# Minibinder design against a pentapeptide repeat protein

The target is a pentapeptide repeat family protein from Cyanophyceae.

Target sequence: MNFHLKASAILALLATTAVASNAAATTPNACFLRYLLASRTCPNCRLGSLELSNLDLAEANLQGADLIEANLERTILTGADLSQSYLVGANLRRAQLRGADLSGAYLEGADLRGADLRGADLSSASLYGADLRGADLRDANLTGTDLSFARTWGTRLQGAVRE

Starting binder: MDIEIRERELGGEYIKLVFVGLPVKDENGELKGIFHYAIITAKSPSEIENAPVSLTIKDDDKSVKITMSYEEFINYLNELKK

Predicted complex (target, then binder):
């Protein structure tokens, strides 16, 4: 198999990137956003593709929520319950996730660059292909966590539990 | 090349997720990982192959999002295996 030829084609495609529009992201989930902001409780909610950056959602209950491709950049999620949530492709850059419960969460392809995950519970989560560069995972629970293809340059891991 | 598939019912819709990790070399011969994920949403499992595929391709610095048919996505994956 000629990986060099295919890699060149993929990299050329990425080099010509126009950011794809996110037309489906704009409207269907607004009722759930209003509910979340009013109560900090929105388990199993449909919050996909929403703009949730720079919010204070500390200790929010988001168990099982659909946050696929949501923008959570710089959002405060300290102590939040995100267990079993769907965060595939979500933007969590510089999010504050200290002590958050992310057990069993689906974080495949998520952007966690610079996120603060100290003491977070990521047990049994999937971080397959996630970007963890510069993230702080000190004292995190990573038992059973899938880190395959994750980017970990500059990730802090002192005290993290791994299996 | 590594492929993982997950399927879930969420919010009354059926969602299929396909993840591909591809270790490739750049033009300088340095190893780069190219990560793909595809999201397919349909009303039922039987409608998956008729639904559009939202494919995201990421490397260290850039991402591209492409919408294609399920058949086009399968053909794309088969080309990557060669």
């Amino acid at each position: 198999m000629n990986f060099h030829l295919k890699a060149s084609a993929i990299l050329a495609l990425l080099a010509t990137t126009a950011v794809a529009s996110n037309a489906a992201a704009t409207t269907p989930n607004a009722c759930f956003l209003r509910y979340l902001l009013a109560s900090r409780t929105c388990p199993n909610c449909r919050l996909g593709s929403l703009e949730l950056s720079n919010l204070d959602l500390a200790e929010a209950n988001l168990q099982g929520a659909d946050l696929i491709e949501a923008n959570l950049e710089r959002t405060i999620l300290t102590g939040a319950d995100l267990s079993q949530s769907y965060l595939v492709g979500a933007n969590l850059r510089r999010a504050q996730l200290r002590g958050a419960d992310l057990s069993g969460a689906y974080l495949e392809g998520a952007d966690l660059r610079g996120a603060d995950l100290r003491g977070a519970d990521l047990s049994s989560a999937s971080l397959y292909g996630a970007d963890l560069r510069g993230a702080d995972l000190r004292d995190a629970n990573l038992t059973g966590t899938d880190l395959s293809f994750a980017r970990t340059w500059g990730t802090r891991l002192q005290g993290a539990v791994r299996e | 090349m590594d492929i993982e598939i997950r399927e879930r019912e969420l919010g009354g819709e059926y969602i299929k997720l396909v993840f591909v990790g591809l270790p490739v070399k750049d033009e300088n011969g340095e190893l780069k990982g190219i990560f793909h994920y595809a999201i397919i949403t349909a009303k039922s499992p039987s409608e998956i192959e008729n639904a559009p595929v939202s494919l995201t391709i990421k490397d260290d610095d850039k991402s591209v999002k492409i919408t294609m048919s399920y058949e086009e996505f399968i053909n794309y994956l088969n080309e990557l295996k060669k």

Every structure here, and every gain, loss or tie, is a computed estimate rather than a measurement.

## Around target Gly109 and Tyr128

G21V with K58R is predicted to be harmless, and the starting design remains the incumbent. Binder Val21 touches target Phe149 but lacks the backbone hydrogen bond that Gly21 makes to target Tyr128. Binder Arg58 keeps the lysine's hydrogen bond to the backbone of target Gly109. The binder shifts, and its gains and losses appear to cancel.

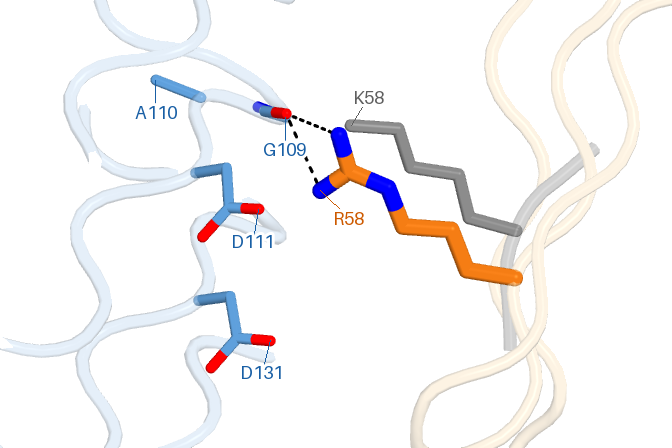
K58R near target Gly109, Ala110, Asp111 and Asp131, with the old side chain gray, the new one orange and target residues blue. Here and below, any dashes link polar atoms that lie close in one sampled model; the text follows the consensus of the predictions, so the two can differ.

R8H with F35L leaves the modelled interface about as good as before, so neither mutation is kept. Binder His8 gives up the arginine's hydrogen bond to target Tyr86 but rests against both Tyr86 and Tyr106. Binder Phe35 covers target Glu108, Gly109, Tyr128 and Gly129, whereas the smaller leucine reaches only Gly129. New contacts in a shifted pose may compensate.

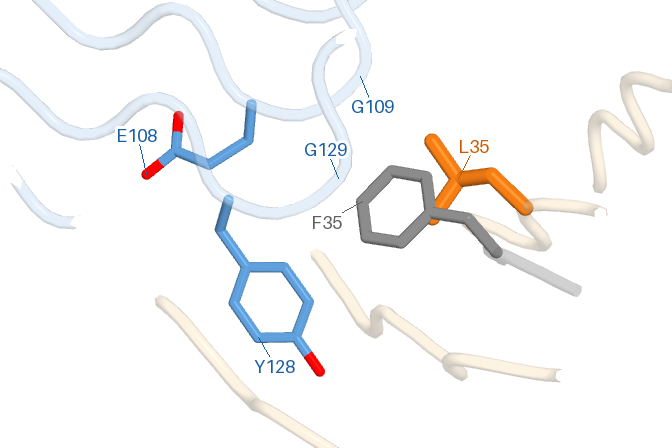
F35L beside target Glu108, Gly109, Tyr128 and Gly129.

E4R is predicted to stabilize the complex greatly, and this variant becomes the incumbent. Binder Glu4 lies against target Tyr128, with its negative charge close to that of target Asp146. Arginine retains the ring contact, forms a salt bridge with Asp146 and hydrogen-bonds to target Ser148. Turning repulsion into attraction is the likely source of the gain.

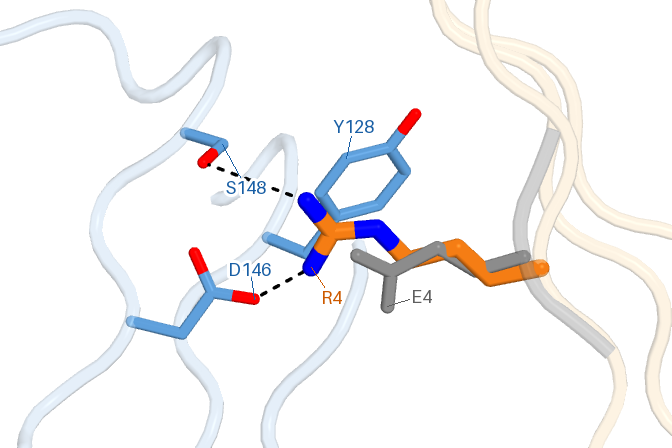
E4R with target Tyr128, Asp146 and Ser148.

## Toward target Tyr86 and Glu69

With L10S and L17G, the modelled interface deteriorates and the incumbent stands. Binder Leu10 lies against target Asp66, while serine only grazes that residue and Arg46. Binder Leu17 covers target Tyr86 and Val88, and glycine has no side chain to do so. Lost packing is a plausible cause, though glycine may also weaken the binder's second strand.

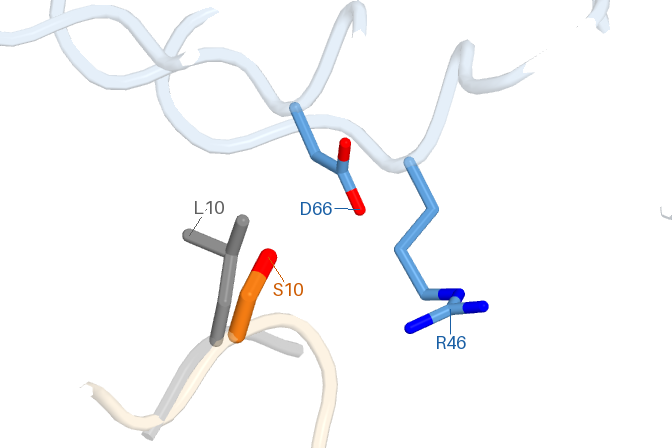
L10S near target Arg46 and Asp66, with the old binder overlaid on the new pose.

The pair F35I and T56Y is predicted to be harmful and is dropped. Binder Ile35 makes no lasting contact with the target patch that phenylalanine covers. Binder Tyr56 leans on target Glu69, which threonine hardly reaches, but binder Ile39 loses Glu69 and binder Lys58 loses its bond to target Gly109. Since a variant with Leu35 is tolerated, the missing ring may not be the whole explanation.

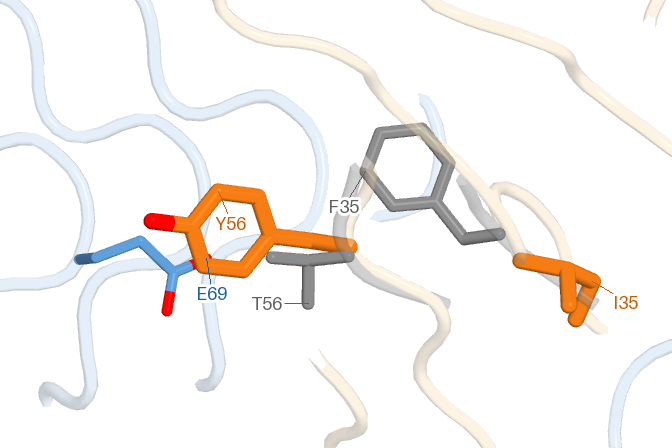
F35I and T56Y with target Glu69, the old binder overlaid on the new pose.

## The first strand

R8K is predicted to be neutral and is not adopted. Binder Lys8 still lies against target Tyr86 in a shifted pose, without the arginine's hydrogen bond. That bond therefore seems dispensable.

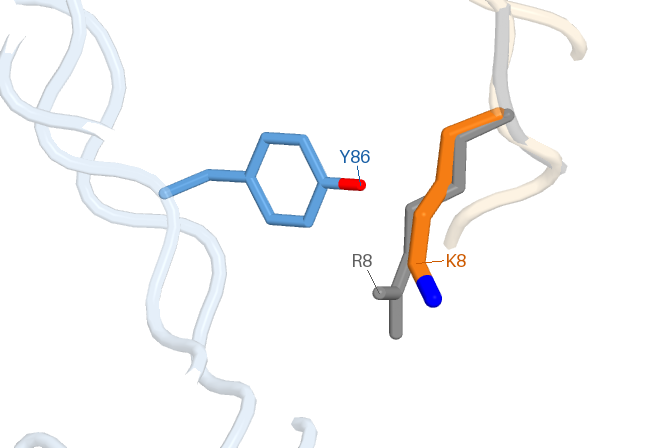
R8K beside target Tyr86, with the old binder overlaid on the new pose.

R6Y is predicted to destabilize the complex, so the incumbent is unchanged. Binder Arg6 stretches across target Tyr106 and Glu108 and forms a salt bridge with the latter. Tyrosine merely brushes Glu108. Its rigid ring apparently cannot follow the path of a long, flexible chain, and both the packing and the charge pair disappear.

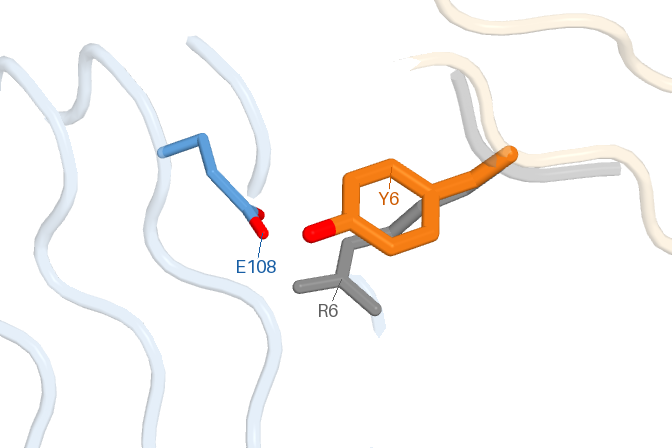
R6Y near target Glu108, with the old binder overlaid on the new pose.

D2Q with R8L makes no appreciable difference to the prediction and is set aside. Binder Gln2 keeps the backbone hydrogen bond to target Tyr128 and the contact with Phe149, while losing the aspartate's other interactions with Tyr128. Binder Leu8 still rests on target Tyr86, suggesting that position 8 can do without a charge.

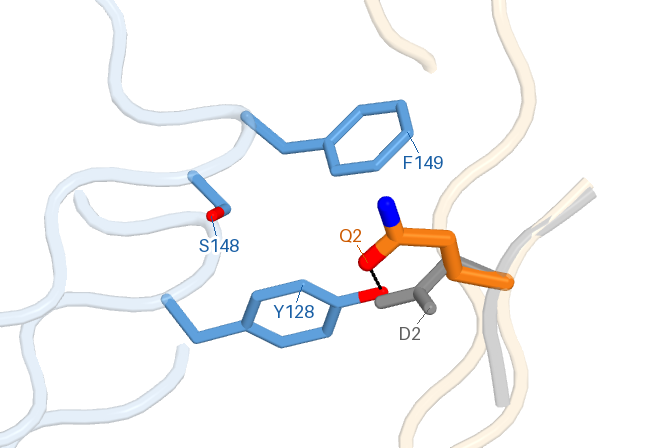
D2Q with target Tyr128, Ser148 and Phe149, the old binder overlaid on the new pose.

The modelled interface improves with R6M and L17F, and both mutations enter the incumbent. Binder Met6 gives up the salt bridge to target Glu108 but, unlike tyrosine, stays against target Tyr106. As the pose adjusts, binder Phe17 covers target Ile68 and Val88, where leucine covers Tyr86 and Val88. An aromatic ring suits these greasy side chains, though the gain cannot be assigned to either mutation alone.

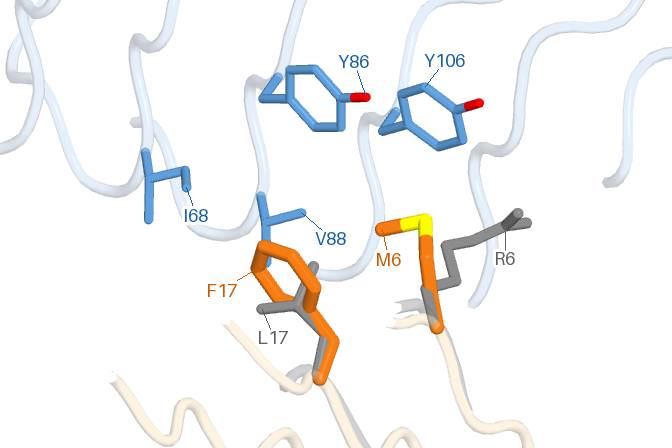
R6M and L17F with target Ile68, Tyr86, Val88 and Tyr106, the old binder overlaid on the new pose.

## The fifth strand

S63E with I66V is predicted to be helpful, and this variant takes over as the incumbent. Binder position 63 has no persistent target contact as either serine or glutamate. Binder Ile66 touches target Leu14, and the shorter valine loses that contact. The contacts do not explain the improvement.

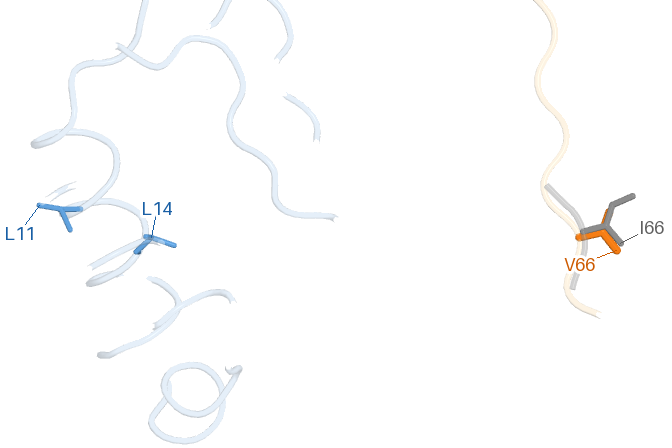
I66V near target Leu11 and Leu14.

## The second strand and the loop at position 60

V20P with D60E is predicted to destabilize the complex severely, and the incumbent stays. Binder Val20 only skims target Tyr128, and proline makes no stable contact. Binder Glu60 trades the aspartate's salt bridge to target Arg151 for one to Arg133, adding a backbone hydrogen bond to Arg113. The pose moves, and binder Asp2 loses its hydrogen bonds to target Tyr128 and its contact with Phe149. Proline lacks an amide hydrogen and fits strands poorly, so it is the likelier cause, but it is not tested alone.

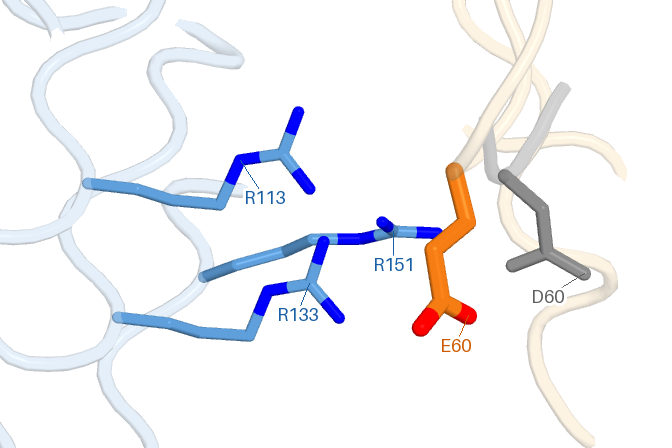
D60E among target Arg113, Arg133 and Arg151, with the old binder overlaid on the new pose.

Under F19K, the modelled interface deteriorates sharply, and the mutation is discarded. Binder Phe19 spans target Val88, Glu108 and Tyr128. Lysine still touches Glu108 and Tyr128 and even forms a salt bridge with the glutamate, but it leaves Val88. Binder Arg8 also loses its hydrogen bond to target Tyr86. A charge pair seems a poor substitute for a broad hydrophobic ring at this central position.

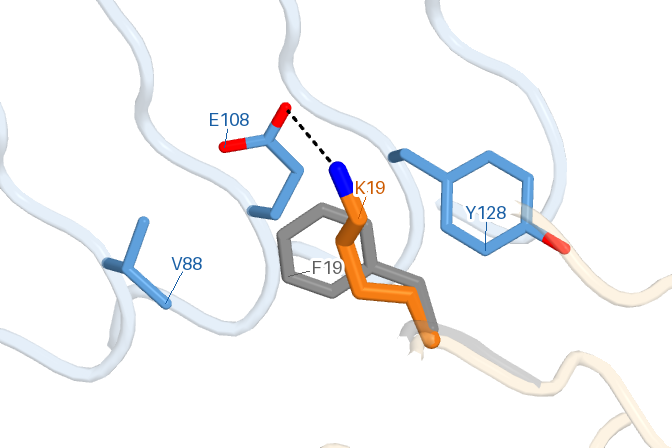
F19K with target Val88, Glu108 and Tyr128.

## Charged residues around the rim

L10D is predicted to be harmful and is not kept. In the incumbent, binder Leu10 rests on target Tyr86. Aspartate instead makes a salt bridge and a backbone hydrogen bond with target Arg46, but sits near the like charge of target Asp66. The pose shifts and binder Glu13 loses its own bridge to Arg46. The new pair thus seems only to replace an old one, at the cost of packing and added repulsion.

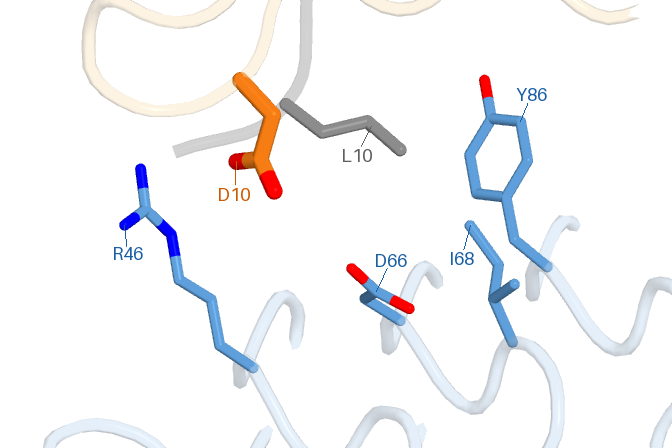
L10D with target Arg46, Asp66, Ile68 and Tyr86.

Together, T56E and K65L are predicted to destabilize the complex, leaving the incumbent in place. Binder Glu56 brings a negative charge near target Glu69, which threonine scarcely touches, while binder Leu65 abandons the lysine's salt bridge to that same residue. Binder Glu63 also ends up near target Asp111. Lost attraction and added repulsion probably both contribute.

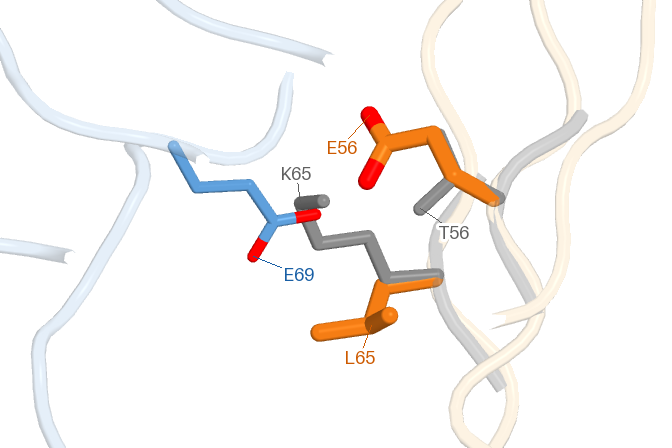
K65L and T56E near target Glu69, with the old binder overlaid on the new pose.

D61E is predicted to be harmless but brings no gain, so it is left out. Binder Asp61 forms salt bridges with target Arg113 and Arg133, whereas glutamate holds no consistent contact. Binder Asp60 picks up a backbone hydrogen bond to Arg133. That may compensate, or these loop salt bridges may simply contribute little.

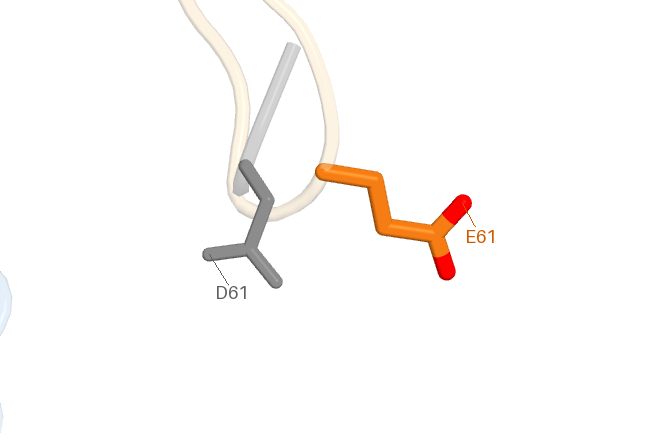
D61E with the old binder overlaid on the new pose and no target residue close enough to draw.

## Around target Tyr128 and Phe149

R4Y with F35H is predicted to be very harmful, and neither is retained. Binder Tyr4 stays on target Tyr128 and hydrogen-bonds to Glu108, but forfeits the arginine's links to Asp146 and Ser148. Binder His35 touches target Gly129 and Arg151 and bonds to the Gly129 backbone, leaving the rest of the phenylalanine's patch. In the shifted pose, binder Asp2 loses its hydrogen bonds to target Tyr128. Given the benefit of E4R, removing the arginine probably accounts for part of the damage.

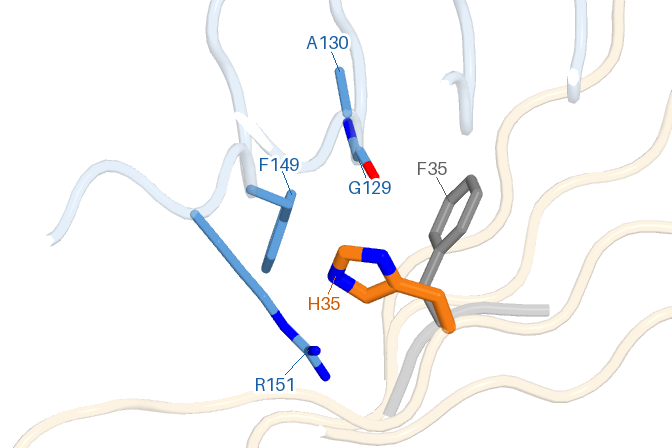
F35H near target Gly129, Ala130, Phe149 and Arg151, with the old binder overlaid on the new pose.

With D2W and R8Y, the modelled interface deteriorates badly and the incumbent holds. Binder Trp2 touches target Phe149 but loses the aspartate's interactions with Tyr128. Binder Tyr8 rests on target Tyr86 without the arginine's hydrogen bonds to Tyr86 and Tyr106. Binder Arg4 also loses its bond to target Ser148. Both positions accept other substitutions, so the bulk of these rings may be the problem, although their effects cannot be separated.

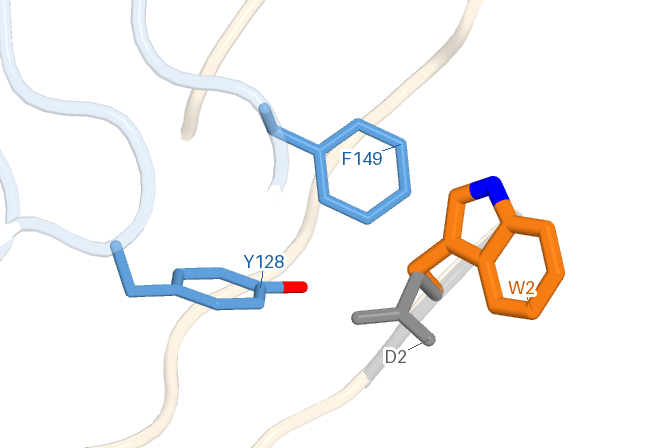
D2W beside target Tyr128 and Phe149, with the old binder overlaid on the new pose.

## What the target wants

The best design carries E4R, R6M, L17F, S63E and I66V. It is predicted to form a much more stable complex than the starting binder, with a confidently modelled interface.

Final binder: MDIRIMERELGGEYIKFVFVGLPVKDENGELKGIFHYAIITAKSPSEIENAPVSLTIKDDDKEVKVTMSYEEFINYLNELKK

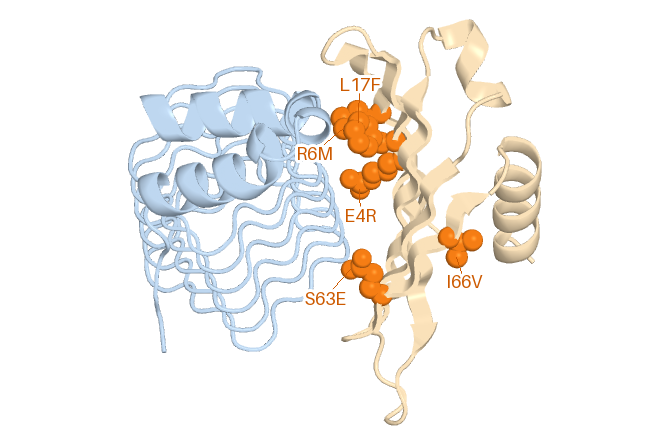
The whole final complex, with the target pale blue, the binder pale orange and side chains that differ from the start as orange spheres.

The predictions favor a sheet that lays hydrophobic side chains across target Ile68, Val88, Tyr106 and Tyr128. The clearest case is phenylalanine at binder position 19. Phenylalanine at 17 and flexible methionine at 6 are favored as a pair, and position 10 does better with leucine than with aspartate. Binder Phe35 and Tyr37 cover the surface around target Gly109 and Gly89, respectively, although a variant with Leu35 is tolerated and Tyr37 is untested.

Among charges, the predictions most strongly favor arginine at binder position 4, facing target Asp146 and Ser148. They also support keeping binder Lys65 opposite target Glu69. Aspartate or glutamine serves at binder position 2, beside target Tyr128, and position 8 accepts arginine, lysine, histidine or leucine against target Tyr86.

The models disfavor acidic side chains near target Asp66, Glu69 or Asp146, and tyrosine at binder position 6. Paired mutations also caution against glycine or proline in the second strand and large rings at positions 2 and 8. Above all, a new salt bridge is not predicted to repay the loss of good hydrophobic packing.